Side-chain replacements in a nanobody against human CD48

Target, the Ig-like C2-type domain of human CD48 antigen: PKPVIKIEKIEDMDDNCYLKLSCVIPGESVNYTWYGDKRPFPKELQNSVLETTLMPHNYSRCYTCQVSNSVSSKNGTVCLS

Starting nanobody, numbered sequentially rather than by an antibody scheme: QVQLVESGGGLVQAGGSLRLSCAASGSTSRFFLQGWYRQAPGKQRELVATIFFVGVTYYADSVKGRFTISRDNAKNTVYLQMNSLKPEDTAVYYCRHALFGEDGYIKYWGQGTQVTVSS

A model of the two together, with the target as the first chain:
Amino acid sequence: PKPVIKIEKIEDMDDNCYLKLSCVIPGESVNYTWYGDKRPFPKELQNSVLETTLMPHNYSRCYTCQVSNSVSSKNGTVCLS
Amino acid sequence: QVQLVESGGGLVQAGGSLRLSCAASGSTSRFFLQGWYRQAPGKQRELVATIFFVGVTYYADSVKGRFTISRDNAKNTVYLQMNSLKPEDTAVYYCRHALFGEDGYIKYWGQGTQVTVSS
């Protein structure tokens, strides 16, 4: 089964927008990798929850969560624009 | 020049329903997100519901299952259907739309509409 990305929180800030996403997969212990439109997020952000800031001129339209174990990997994607 | 105008507020008994509308005028831009905030007396303004350009929605935990946000692009109007209202929902409700433009994160606010839920 593919992971599902849930928007946990959105918070309006003066010049940008805080976003908290969770990557939900039923019943499995897996490794998580998050990607924006073109680049992986830093290693310290590799868990089931991604906290990020949407900045003018530097934000991803789509977010992908890759879940993996020793034998396979699956992706889920949410696009906001 | 974008202007947002809320309507639909009023006084309602607990358990009742109201539908708020937010009509946008003067806009040629596509908003990244559109939605509703509320502010009760003596409290911070809090996010209630948001709908993104692509149609994905977000709700605060306190209103999940009771409130529904929707959008009519032909009328340039966003709605908040509020069911099973509680006295705790009493607040001024503000429409807020935002986009990313050349000059940064641009936000537009309505003037607010009062919702009062009596017990």

Every structure and effect described here was predicted, and no binding measurements were used.

Design 1. F52I+Y105L changed two aromatic residues of the binder. F52, in CDR2, had packed against target I7, I10 and L80, while Y105, in CDR3, had hydrogen-bonded to target D12 and rested against D12, D15 and N16. Relative to the parent sequence, predicted affinity fell sharply. No reliable pose emerged, and the loss could not be assigned to either replacement.

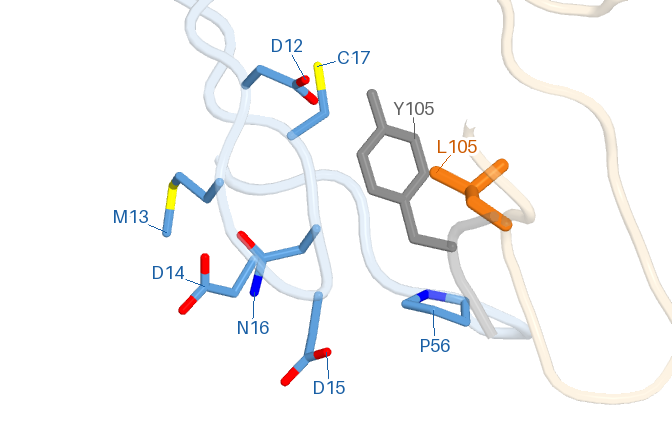
Y105L laid onto the parent's pose near target D12, D15 and N16, with the old side chain gray, the new one orange and target residues blue. Each close-up shows one of several predicted models, with close polar atoms joined by dashes; only those that persist from model to model count as bonds in the text.

Design 2. Y105V altered only the tyrosine bonded to target D12. In the modelled complex, this was a strongly affinity-reducing change. The binder could not be placed with confidence. Valine is short and has no hydroxyl, so it probably could neither reach D12 nor cover the adjoining loop.

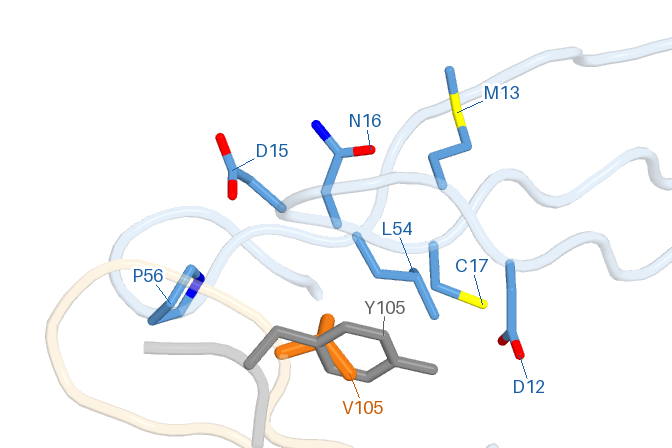
Y105V beside target D12, D15 and N16.

Design 3. Y58E put an acid in CDR2, where tyrosine had lain across target I7, K9 and I10. The predicted outcome was a loss of affinity. E58 only grazed K9 and I10. Binder F32 and L33 picked up contacts, but binder L47 lost target I10 and F52 lost I7. Any attraction to K9 apparently did not repay the loss of a broad ring over the isoleucines.

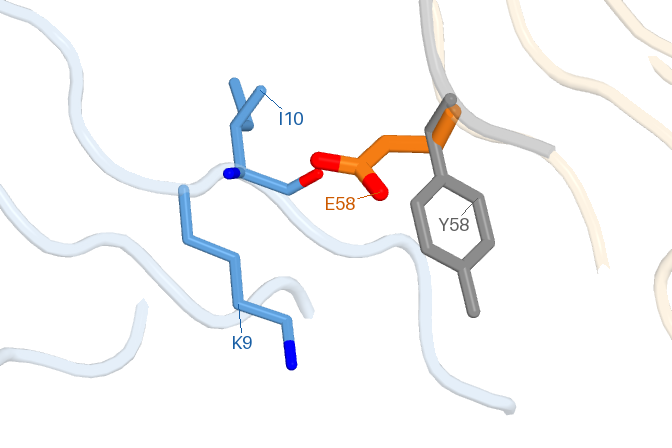
Y58E near target K9 and I10, with the old binder laid onto the new pose.

Design 4. F52Y+Y105D added a hydroxyl to the ring on target I7, I10 and L80, and replaced the partner of target D12 with an acid. With these replacements, binding would probably have been compromised. The pose was uncertain. Repulsion between D105 and target D12 and D15 was plausible, but F52Y was not tested separately.

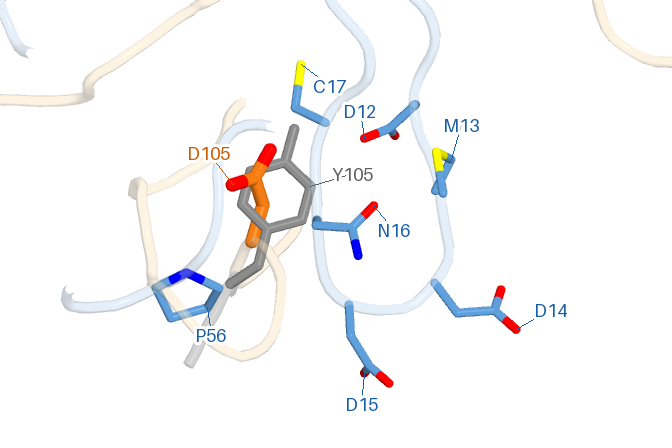
Y105D laid onto the parent's pose near target D12, D14 and D15.

Design 5. F52L exchanged the ring on target I7, I10 and L80 for a smaller hydrophobic side chain. Computed affinity dropped far below that of the parent sequence. There was no dependable pose to inspect, but the result suggested that size and shape mattered here as well as hydrophobicity.

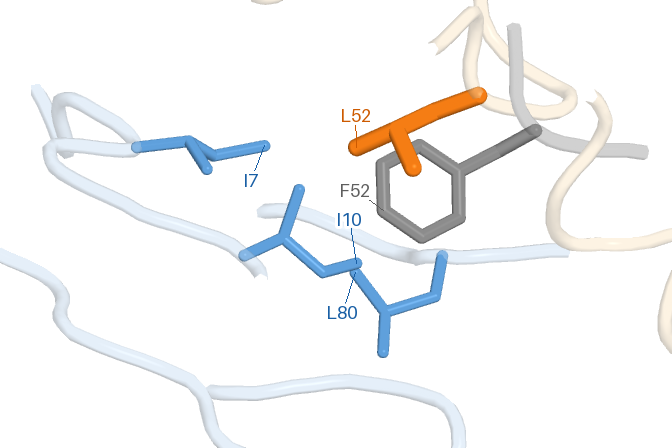
F52L among target I7, I10 and L80.

Design 6. E102R reversed the charge of a CDR3 residue that had no steady contact with the target. This was predicted to enhance affinity, and the design became the parent sequence. R102 only brushed target H57, and binder T50 gained packing on target I10. These contacts explained little, although a more positive CDR3 may have suited a surface bearing target D12, D14 and D15.

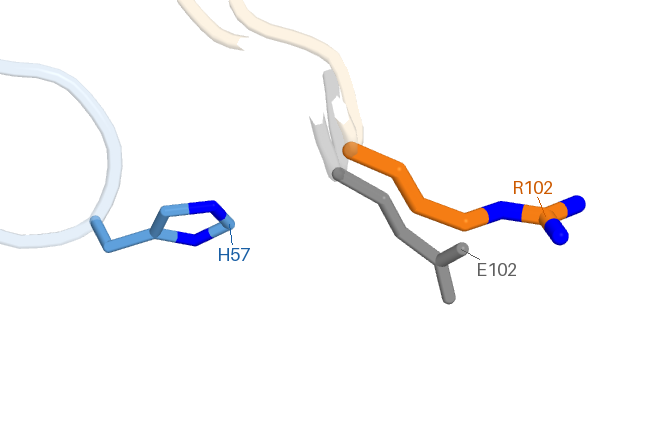
E102R near target H57.

Design 7. F52L was repeated with R102 present, again removing the ring from target I7, I10 and L80. The prediction was a large loss of affinity. The pose was once more unreliable, and the charge reversal in CDR3 did not appear to compensate for the missing phenylalanine.

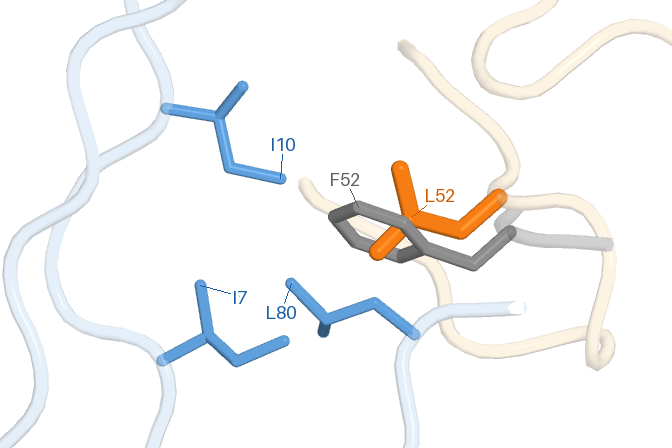
F52L beside target I7, I10 and L80.

Design 8. Y105E replaced the tyrosine that, in this parent, bonded to target D12 and packed on D15, N16 and C17. Binding would probably have been severely weakened. No convincing pose was found. Charged glutamate cannot donate a hydrogen bond to aspartate, and it would likely have been repelled by this acidic loop.

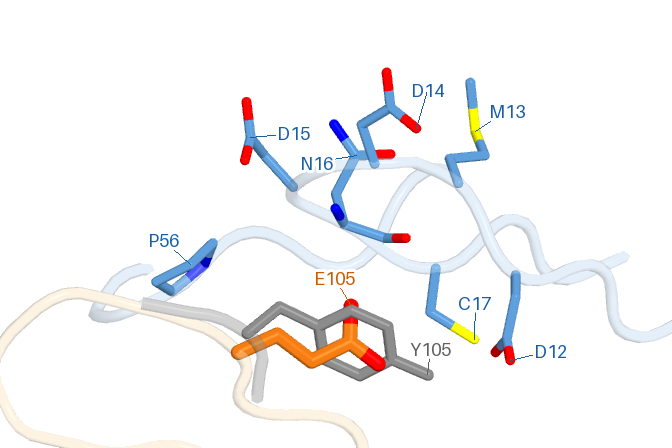
Y105E laid onto the parent's pose near target D12, D15, N16 and C17.

Design 9. Y105H offered a smaller, polar ring to target D12 and the D15 to C17 stretch. Against the parent sequence, predicted affinity was greatly lowered. The binder's placement was again doubtful. Histidine is aromatic and can donate a hydrogen bond, so the site seemed also to require tyrosine's reach.

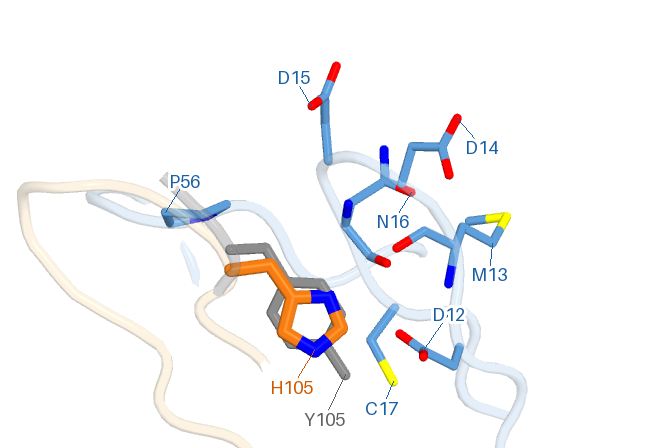
Y105H beside target D12, D15, N16 and C17.

Design 10. V54G removed a CDR2 side chain that had packed on target L80 and S81. The model treated this as an affinity-enhancing change, and it was carried forward. G54 formed a backbone-to-backbone hydrogen bond with L80, and binder V56 settled onto target I7. Binder K64 no longer lay close to the like-charged target K6, while Y105 lost its contact with target C17. Glycine's small size and flexibility probably let the two backbones approach each other.

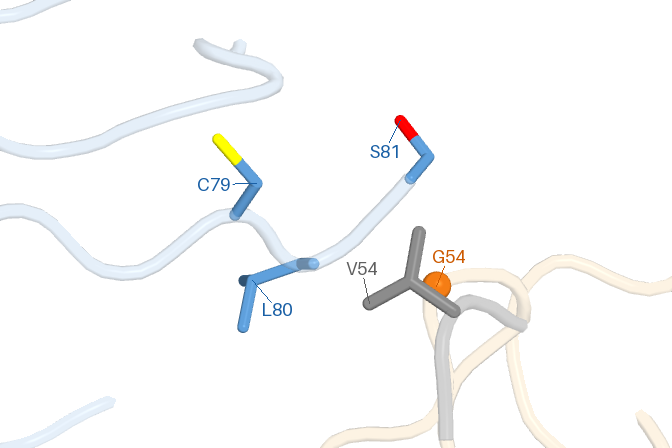
V54G beside target C79, L80 and S81.

Design 11. F52H+F100L replaced the ring on target I7, I10 and L80 together with a CDR3 ring that had covered target L54, M55, P56 and Y59. A large loss of affinity was the predicted outcome. No pose could be trusted. Two hydrophobic patches may have been weakened at once, and their contributions could not be separated.

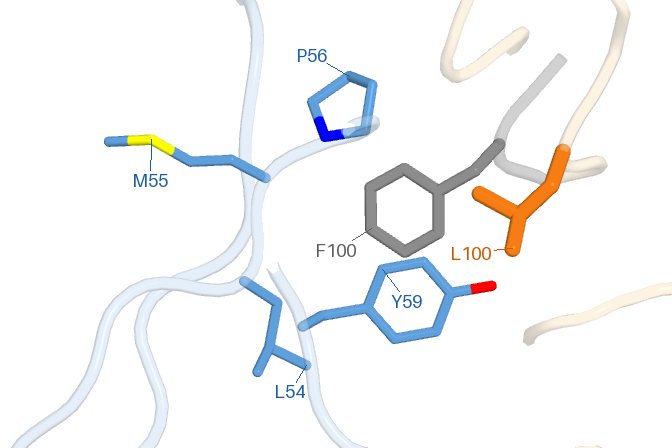
F100L laid onto the parent's pose near target L54, M55, P56 and Y59.

Design 12. F32L shrank a CDR1 residue that had touched target L54, Y59, L80 and S81. Binding would probably have been about the same, and the parent sequence was retained. L32 kept only the contact with L80, which suggested that the ring's other contacts had contributed little.

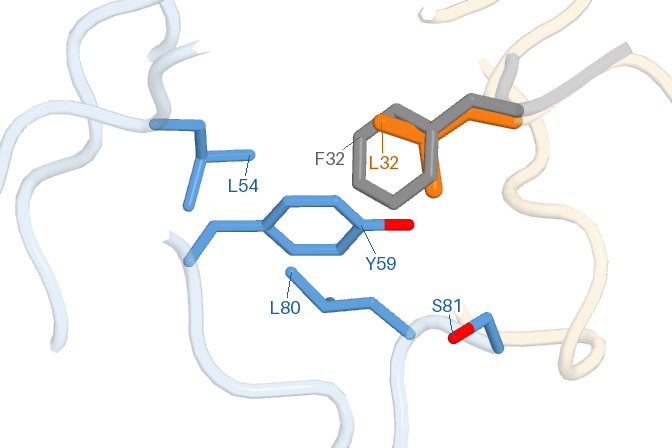
F32L near target L54, Y59, L80 and S81.

Design 13. Y58I+F100L put aliphatic side chains where Y58 had spanned target I7 through I10 and F100 had covered target L54, M55, P56 and Y59. Modelled affinity was much lower than the parent's. The pose was unresolved. Smaller, branched side chains may have covered these surfaces poorly, although neither replacement was tested alone.

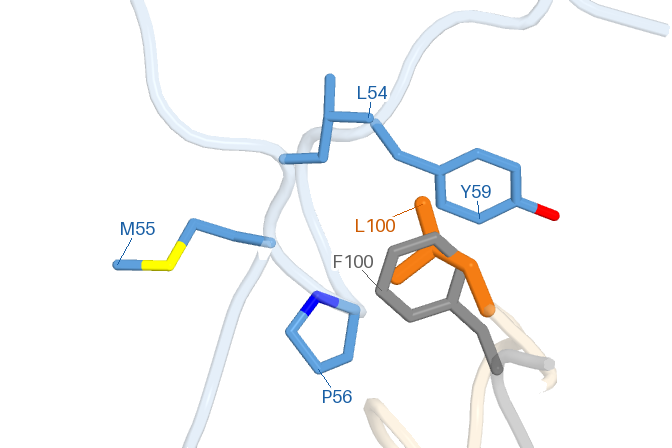
F100L beside target L54, M55, P56 and Y59.

Design 14. F100K+K107M changed the ring on target L54, M55, P56 and Y59 and a CDR3 lysine that had hydrogen-bonded to the backbone of target M13. The pair was predicted to be strongly affinity-reducing. The pose shifted, with K100 bonding to and packing on Y59 alone and M107 resting on target D12. Binder Y105 lost its bond to D12, and binder F53 its backbone bond to target L80. The disruption thus reached beyond CDR3, and either replacement could have caused it.

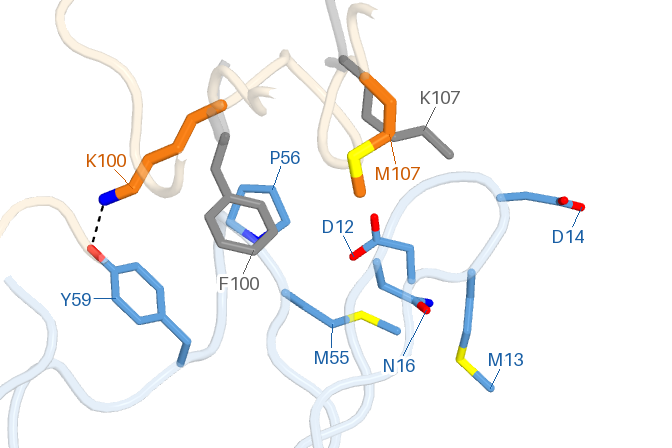
F100K+K107M near target D12, M13, M55, P56 and Y59.

Design 15. F52L was made in the parent carrying G54, where F52 still touched target I7, I10 and L80. The computed outcome was a steep loss of affinity. This time a pose was available, in which L52 held I10 and L80 but missed I7. Binder T50 also lost I10, and F32 lost target Y59 and S81. The larger ring probably bridged the whole patch and helped to seat its neighbours.

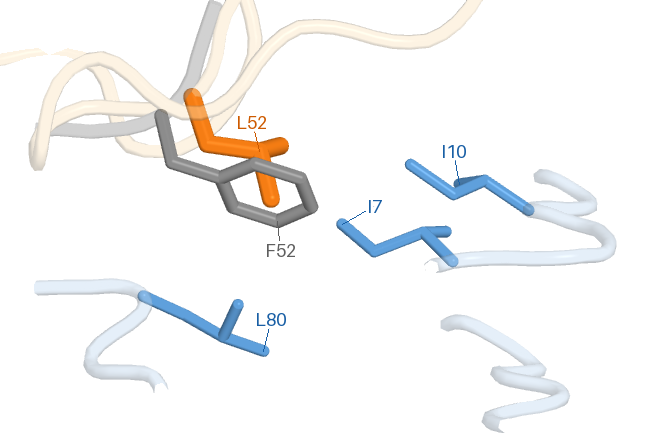
F52L against target I7, I10 and L80.

Design 16. R96N replaced the arginine at the base of CDR3, which had packed on target D12 and formed a salt bridge with it. This would be expected to impair binding. N96 hydrogen-bonded to D12, and binder K107 gained a salt bridge to it. A short neutral amide, even with the lysine's help, apparently could not match arginine's charge and reach.

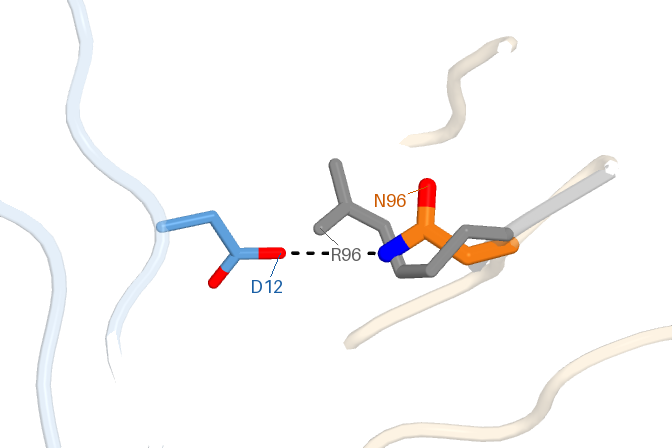
R96N beside target D12.

Design 17. F32L+F53K changed the ring on target L54, Y59, L80 and S81, along with a CDR2 residue that packed on S81 and bonded through its backbone to L80. Predicted affinity rose, and this became the parent sequence. L32 touched Y59 and L80, while K53 kept the contacts of F53. Binder Y105 regained target C17, and K107 formed a salt bridge with target D12. Because F32L alone had been neutral in the same parent, F53K was the likelier source of the gain, by itself or in combination. Its unchanged contacts did not show why, although added positive charge may have helped.

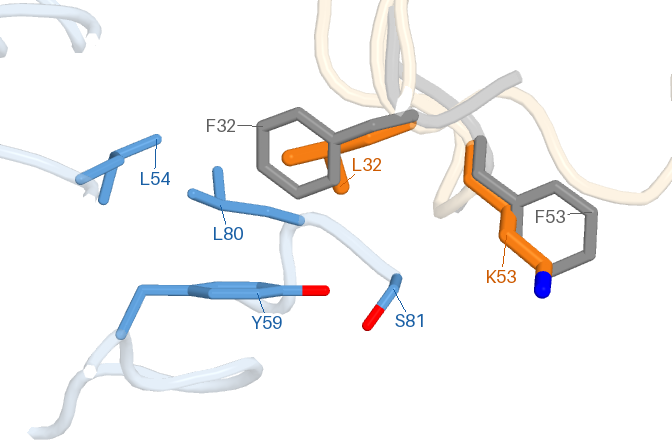
F32L+F53K near target L54, Y59, L80 and S81.

Design 18. K53F+Y58F restored phenylalanine beside target L80 and S81 and removed the hydroxyl from the ring on target I7, K9 and I10. In the modelled complex, the pair reduced affinity. F53 kept the local contacts and F58 added target E8, but the Y105 contact with target C17 and the K107 salt bridge to target D12 disappeared. This fitted a benefit from K53, though Y58F may have shared in the loss.

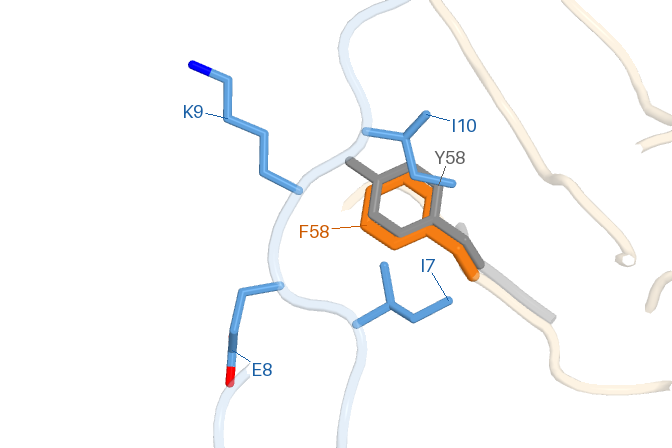
Y58F beside target I7, E8, K9 and I10.

Design 19. G104L+Y105S enlarged a CDR3 glycine that had skimmed target P56 and shortened the tyrosine on target D12, D15, N16 and C17. The predicted result was a large loss of affinity. L104 made no steady contact, S105 touched only D15, and binder F100 lost target M55. Serine's hydroxyl was probably too far from D12, although leucine may also have distorted the loop.

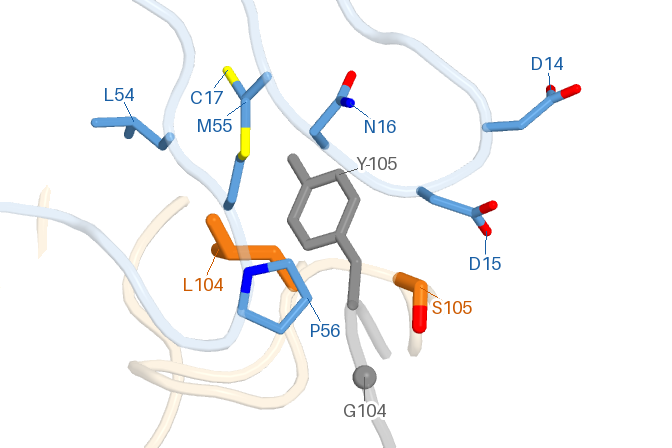
G104L+Y105S near target D15, N16, C17, M55 and P56.

Design 17 was the best overall. It carried F32L+F53K+V54G+E102R, had a confidently modelled interface, and was predicted to bind far better than the starting nanobody.

Final sequence: QVQLVESGGGLVQAGGSLRLSCAASGSTSRFLLQGWYRQAPGKQRELVATIFKGGVTYYADSVKGRFTISRDNAKNTVYLQMNSLKPEDTAVYYCRHALFGRDGYIKYWGQGTQVTVSS

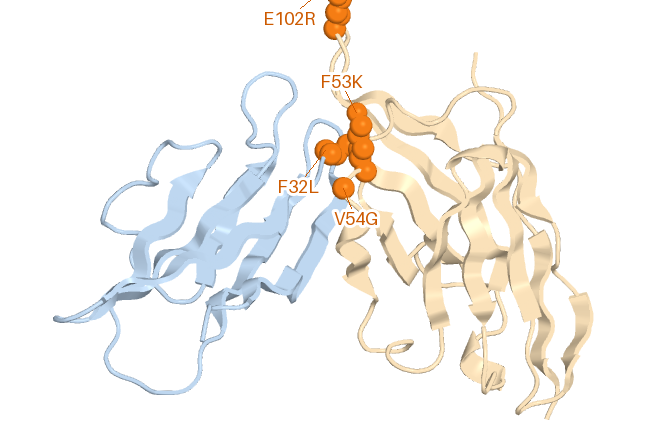
The final complex, with the target pale blue, the binder pale orange and side chains that differ from the start shown as orange spheres.

The predictions favored broad aromatic side chains over the target's hydrophobic patches: binder F52 across target I7, I10 and L80, Y58 along target I7, K9 and I10, and probably F100 over target L54, M55, P56 and Y59, although F100 was never replaced alone. Around target D12 they favored hydrogen-bond donors and positive charge, supplied by binder Y105 and R96, with support from framework Y37 and from K107, which also bonded to the target M13 backbone. At target L80 they favored backbone pairing through binder residues 53 and 54, with glycine at 54 and probably lysine at 53. Arginine was preferred to glutamate at binder position 102, and leucine was sufficient at 32. The changes to avoid, by these predictions, were smaller side chains at binder positions 52 and 105, acids at 58 and 105, and a short neutral residue at 96.